Biochemist: What surface does this minibinder cover on its target, a DUF2321 domain-containing protein?

The target sequence is: MATQYKQSICLNGHQITDEFSPNETVTGYCEQCGAKLIDSCPHCKYPIEGFYYPDGVVYLRSPNDKLPVPKYCKKCGTPYPWTKDSLDALNEVIQLSNLSIQDKESLQASTPDLLVDTPRTKVAVLKWKTIGKSILNLAHDIIVEVASESITKAIYGN

The 66-residue starting binder is: GFHRHLKKNGWSLDFEKPKNPKDKQLLLELFRKAKEKNRDAAIEALEEIKKEPELKDLYEEAKKIL

The two are predicted to dock like this:
Amino acid sequence: MATQYKQSICLNGHQITDEFSPNETVTGYCEQCGAKLIDSCPHCKYPIEGFYYPDGVVYLRSPNDKLPVPKYCKKCGTPYPWTKDSLDALNEVIQLSNLSIQDKESLQASTPDLLVDTPRTKVAVLKWKTIGKSILNLAHDIIVEVASESITKAIYGN
Amino acid sequence: GFHRHLKKNGWSLDFEKPKNPKDKQLLLELFRKAKEKNRDAAIEALEEIKKEPELKDLYEEAKKIL
């Protein structure tokens, strides 16, 4: 019988397991940071999909074979709390910069376009490489959290 | 039906009652692999099988592997 597990992830994005029981609701707190654990999208309640075991007799899985923590709910598209917190942190880095008000507004308006690879993403990448050049180093780890590998490479280069 | 999901030493072992001889052979091959990679998980799985009287023949075959 095929089994779809859930992920259990804290609000700061620390994955506890990608094999959480589909028939239970997670409780408790992260041992690394103390944040509450979730197993479902806070917005639409869709389960955070974990490992899928196909119909079969036996499966042996290594501890190094873990699913990535998702950035967005696949059902409603809402950024998970850790993604939203990273977006908010990115906007704060922009606000604390020495950029003009107009440049800050333009750069902040572009940050949602880093989340999804669309035609508008090319404009967002260009804005970060030009308008945001002075803060790229400070923003690097946050951008890695919100953007795909390809978008990150496009901003920072090879 | 019989279905177990075990986590031991960071490894996960997910298994169910064999439906046919091919599935039984796959389960026994996994016991051989688990003996080499995560013997404690294989022993725990064997103890779960032991609890099911209808799986006695499977238990005896798997026990010989370990």

Structural biologist: It covers the target's strands and loops from Y53 to P63, along with the N-terminus and E19. The binder's second strand makes backbone hydrogen bonds to target Y59 and R61, while its first helix rests against V58 through L60. All structures and changes in binding here come from computation, not measurement.

Biochemist: What happens with the binder mutations H5R and S12T?

Structural biologist: H5, in the first strand, lies against target Y5, E19 and Y53, and both it and S12, in the second, hydrogen-bond to E19. The pair is predicted to weaken binding. No reliable pose emerges, though longer or branched side chains may fit poorly around E19.

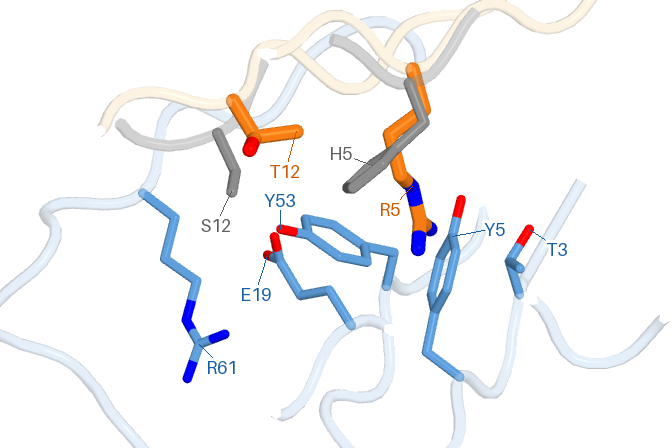
Binder H5R and S12T near target Y5, E19 and Y53, with old side chains gray, new ones orange and target residues blue. Each close-up shows one of several predicted models, with close polar atoms joined by dashes; some don't hold up in repeat predictions, and the text doesn't count them.

Biochemist: What about E16N with K19S?

Structural biologist: Both sit in a binder loop. E16 hydrogen-bonds to the backbone of target M1 and G56, close to the like-charged D55, with which binder K19 forms a salt bridge. Predicted affinity is lower. The binder's placement is uncertain, but losing the salt bridge may outweigh any relief from repulsion.

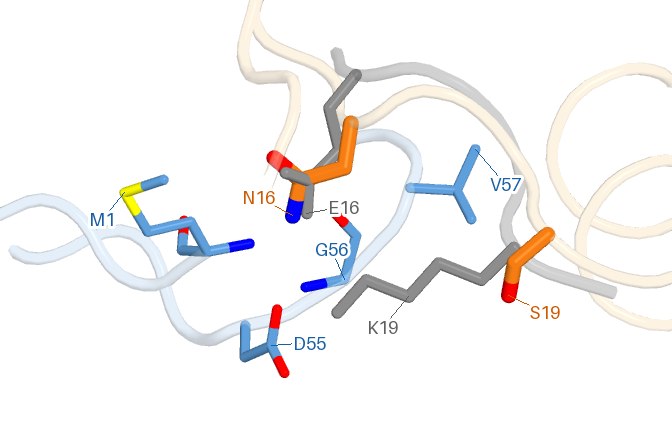
E16N and K19S, overlaid near target M1, D55 and G56.

Biochemist: And H5V with L30Y?

Structural biologist: H5 contacts target Y5, E19 and Y53, while L30, in the first helix, meets target V58, Y59 and L60. This variant is less likely to bind, by the model, and has no clear pose. Valine cannot keep histidine's hydrogen bond, and tyrosine may crowd the interface; either could be responsible.

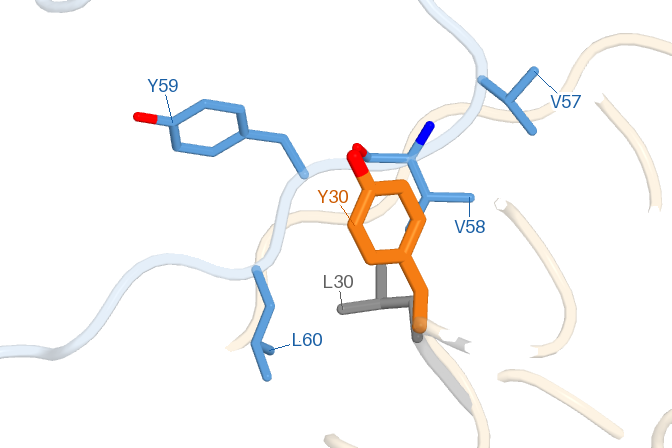
L30Y, overlaid beside target V58, Y59 and L60.

Biochemist: What does P18L do?

Structural biologist: P18 is a loop residue without lasting target contact. The mutation is predicted to impair binding. It yields no dependable pose, and contacts don't explain the result; perhaps the rigid proline shapes the loop carrying binder E16 and K19.

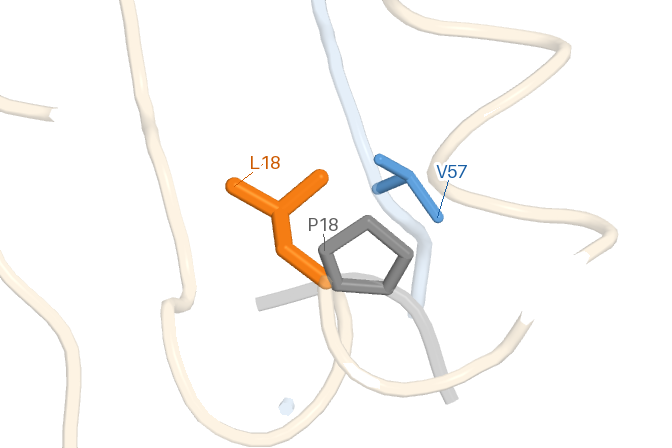
P18L, overlaid near target V57.

Biochemist: How do L13Q and D14W fare?

Structural biologist: In the second strand, L13 grazes target Y59 and L60. D14 hydrogen-bonds to target Y5, rests on Y53 and pairs with the Y59 backbone. Together the mutations are predicted to be damaging. The new contacts are uncertain, but a polar glutamine or bulky tryptophan could disturb the strand pairing.

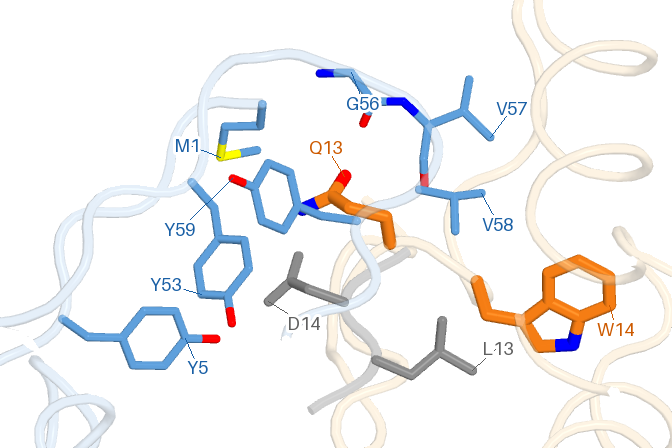
L13Q and D14W, overlaid near target Y5, Y53 and Y59.

Biochemist: And L30Q with E36K?

Structural biologist: Both are in the first helix, where L30 touches target V58 through L60 and E36 has no regular partner on the target. The pair is predicted to be tolerated, with binding essentially unchanged, so the start remains the running best. Q30 keeps only the V58 contact, and binder H3 takes over from H5 at target Y5 and E19. Leucine seems dispensable here.

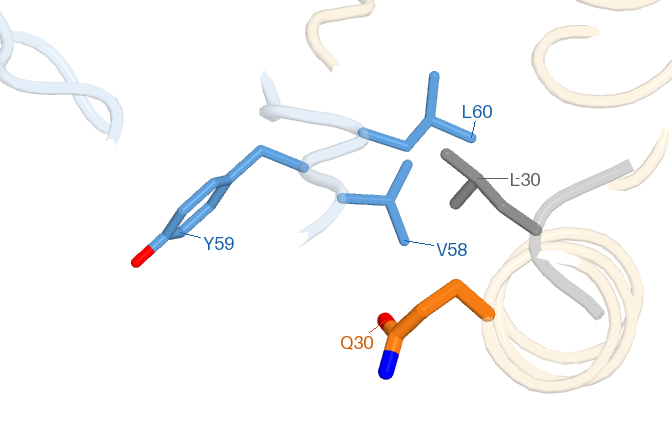
L30Q beside target V58, Y59 and L60.

Biochemist: What about L58F in the binder?

Structural biologist: Binder L58, in the third helix, makes no consistent target contact. Predicted affinity is lower with phenylalanine, and the complex is poorly defined. The larger ring may lack room among its neighbors.

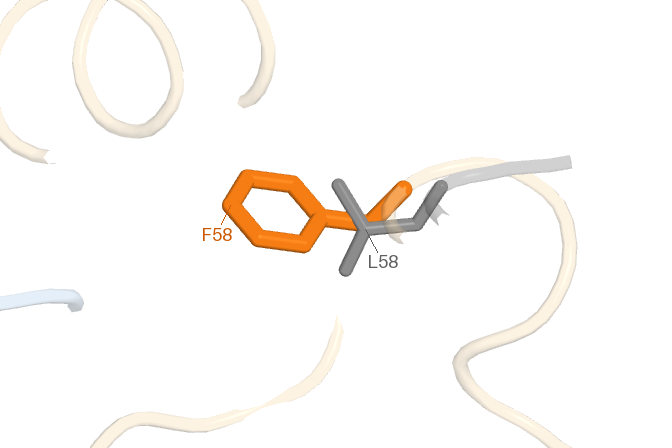
Binder L58F, overlaid on the earlier pose, with no target residue close enough to draw.

Biochemist: What comes of E16G and D23A?

Structural biologist: E16 bonds to the backbone of target M1 and G56; D23, in the first helix, has no stable target contact. The variant is predicted to weaken binding. Without a trustworthy pose, I can only suggest lost hydrogen bonds, a looser loop or a less stable helix.

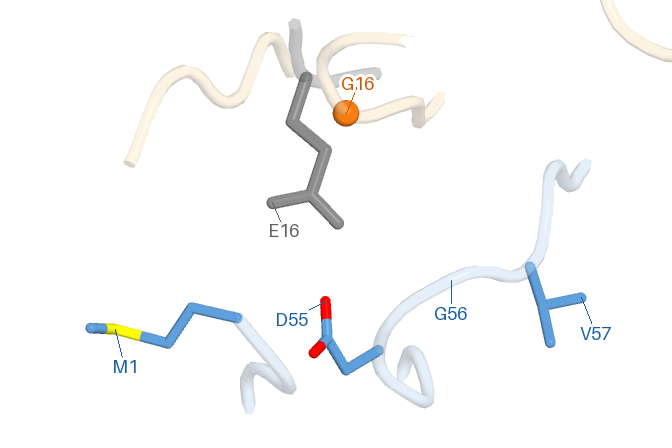
E16G near target M1, D55 and G56.

Biochemist: And H5Y alone?

Structural biologist: Binder H5 sits against the target's Y5 and Y53 and hydrogen-bonds to its E19. Tyrosine is predicted to be damaging, so the start stays the running best. No clear pose results; the longer aromatic side chain may be unable to reproduce histidine's bond.

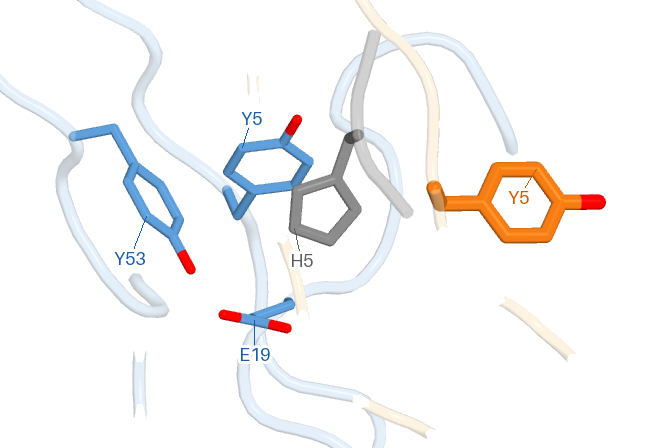
Binder H5Y, overlaid near target Y5, E19 and Y53.

Biochemist: What about L27G together with L58F?

Structural biologist: L27, in the first helix, leans on target V58, while binder L58 has no lasting target contact. Predicted affinity is much higher, and this variant becomes the running best.

Binder F58 now meets target V58, and G27 only brushes V57 and V58. Binder L26 gains contact with target V57, and binder A34 and A45 with L60. Meanwhile, binder L30 loses target V58 and L60, and H5 stops packing against target E19. Since L58F alone is predicted to impair binding, glycine probably clears room for the ring and lets the target's hydrophobic strand settle among the helices. No variant shows what L27G does alone.

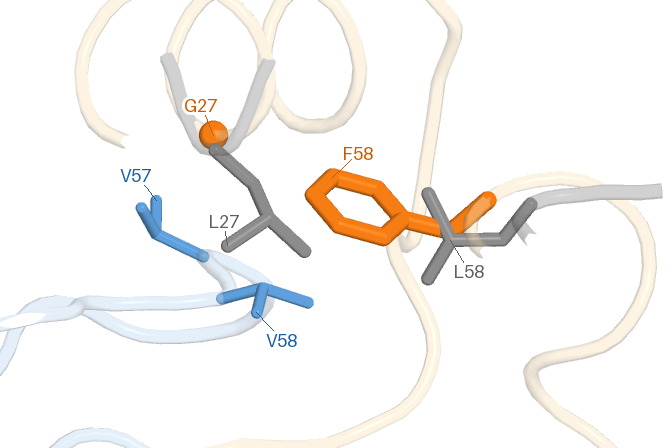
L27G and L58F beside target V57 and V58, with the old binder overlaid on the new pose.

Biochemist: From that design, what do L30K and F58V do?

Structural biologist: L30 now rests on target Y59, and binder F58 on target V58. The pair is predicted to impair binding severely and gives no credible pose. Valine may leave a gap where the ring sits, and lysine may bring charge too near a hydrophobic surface.

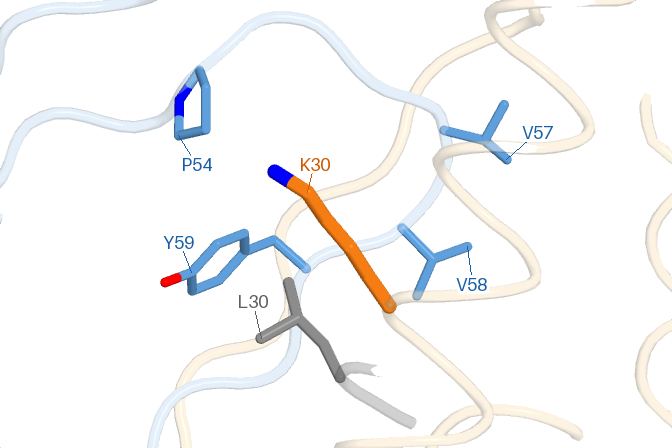
L30K near target V57, V58 and Y59.

Biochemist: How about G10L with E16K?

Structural biologist: G10, in the second strand, skims target P63. E16 touches and hydrogen-bonds to target M1 and G56, still near D55. By the model, this variant is far less likely to bind. Its placement is unresolved; position 10 may need glycine's backbone freedom, though the pair doesn't separate the two effects.

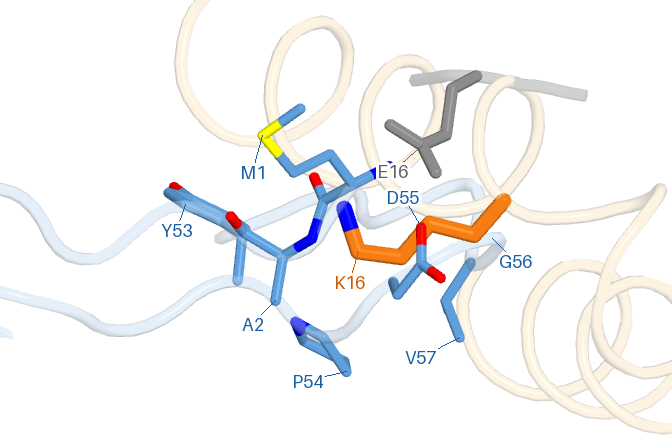
E16K, overlaid near target M1, A2, D55 and G56.

Biochemist: And D14Y with P18M?

Structural biologist: D14 lies on target Y53 and pairs with the Y59 backbone, while P18 just reaches target G56. Predicted affinity is far lower, with no reliable pose. As in the earlier variants at these positions, an aromatic at 14 may crowd the strand, or losing proline may slacken the loop.

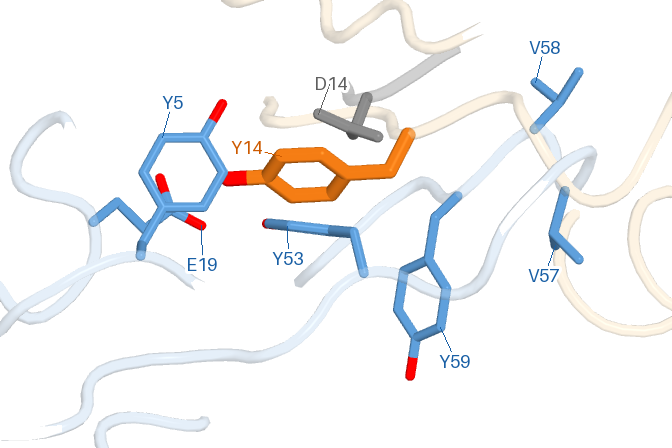
D14Y, overlaid near target Y5, Y53 and Y59.

Biochemist: What happens with S12D and G27P?

Structural biologist: S12 hydrogen-bonds to target E19 and the R61 backbone, and G27 lightly touches target V57 and V58. The combination is predicted to be highly damaging. The new geometry is uncertain, but aspartate could repel E19, and proline could distort the first helix.

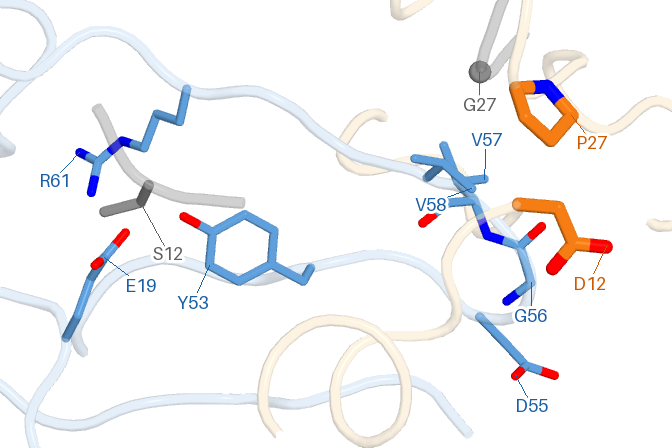
S12D and G27P, overlaid near target E19, V57, V58 and R61.

Biochemist: What does F15M do?

Structural biologist: F15, in the second strand, sits against target V58. Methionine is predicted to improve binding, so it joins L27G and L58F in the running best. M15 has no persistent target contact, so contacts don't explain the gain. A flexible side chain might fit the repacked binder core better.

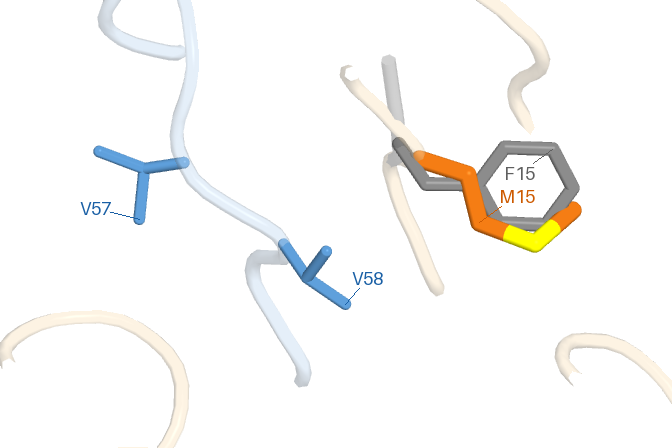
F15M near target V57 and V58.

Biochemist: And H5R with E16K, on that background?

Structural biologist: H5 by now has no stable target contact. E16 touches target M1 and G56, bonds to the M1 backbone and remains near D55. The pair is predicted to be advantageous and becomes the running best.

K16 lies against target M1, A2, D55 and G56 and hydrogen-bonds to T3. R5 makes no lasting contact, and binder D23 loses its contact with target V57. A positive charge beside D55 plausibly helps, but neither mutation is isolated. Both also occur in variants with lower predicted affinity, so the accompanying mutations or the background probably matter.

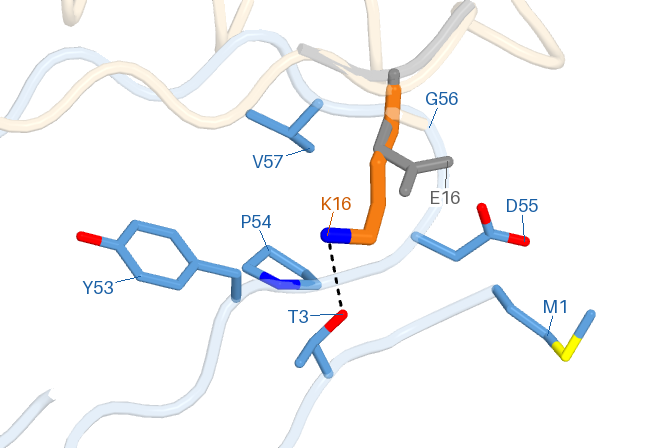
E16K near target M1, T3, D55 and G56.

Biochemist: What about G27P with L55A?

Structural biologist: G27 grazes target V57 and V58, and L55, in a binder loop, presses on V58. This variant is predicted to weaken binding greatly and is not carried forward. It has no well-defined pose. Proline may again disrupt the helix, while alanine may leave target V58 less enclosed.

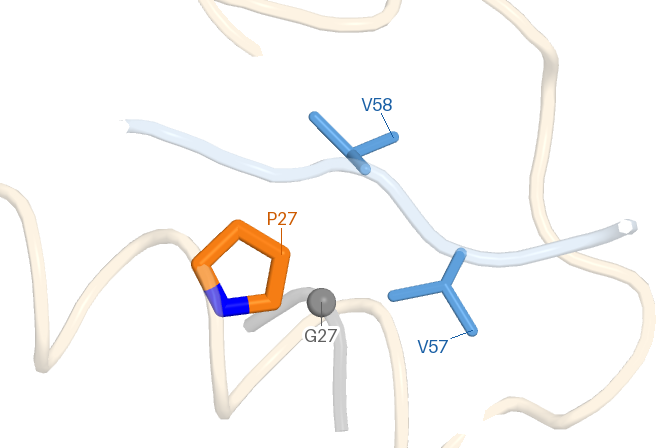
G27P, overlaid beside target V57 and V58.

Biochemist: Which design is best overall?

Structural biologist: The one carrying H5R, F15M, E16K, L27G and L58F. Its predicted affinity is far higher than the start's, and its interface is modelled with confidence.

Its sequence is: GFHRRLKKNGWSLDMKKPKNPKDKQLGLELFRKAKEKNRDAAIEALEEIKKEPELKDFYEEAKKIL

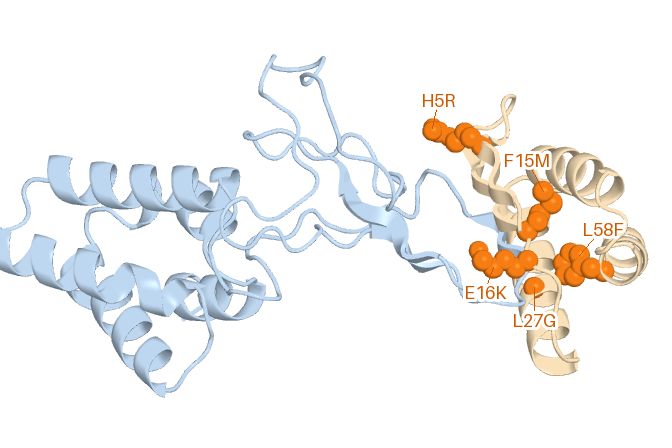
The whole final complex, with the target pale blue, the binder pale orange and side chains that differ from the start as orange spheres.

Biochemist: So what does this target want from a binder?

Structural biologist: The predictions favor a hydrophobic cradle for the target's strand. Binder I49, L55 and F58 surround target V58; binder L13, F31, A34 and A45 meet target L60; and binder L26 and L30 touch target V57 and Y59, respectively. The largest predicted gain pairs glycine at binder position 27 with phenylalanine at 58, and in that setting methionine is preferred to phenylalanine at 15.

Alongside the cradle, the favored design keeps its strand pairing, from binder S12 to target R61 and from binder D14 to target Y59, with the broad ring of binder W11 across target L60 to P63. Binder H3 and S12 offer hydrogen bonds to target E19, and lysines at 16 and 19 complement target D55.

The predictions disfavor leucine at binder position 18 and, in the starting design, tyrosine at 5 or phenylalanine at 58 with L27 still in place. On the less direct evidence of paired mutations, they also argue against proline at 27, aromatics at 14, replacing G10 or S12, and shrinking the side chains that enclose target V58.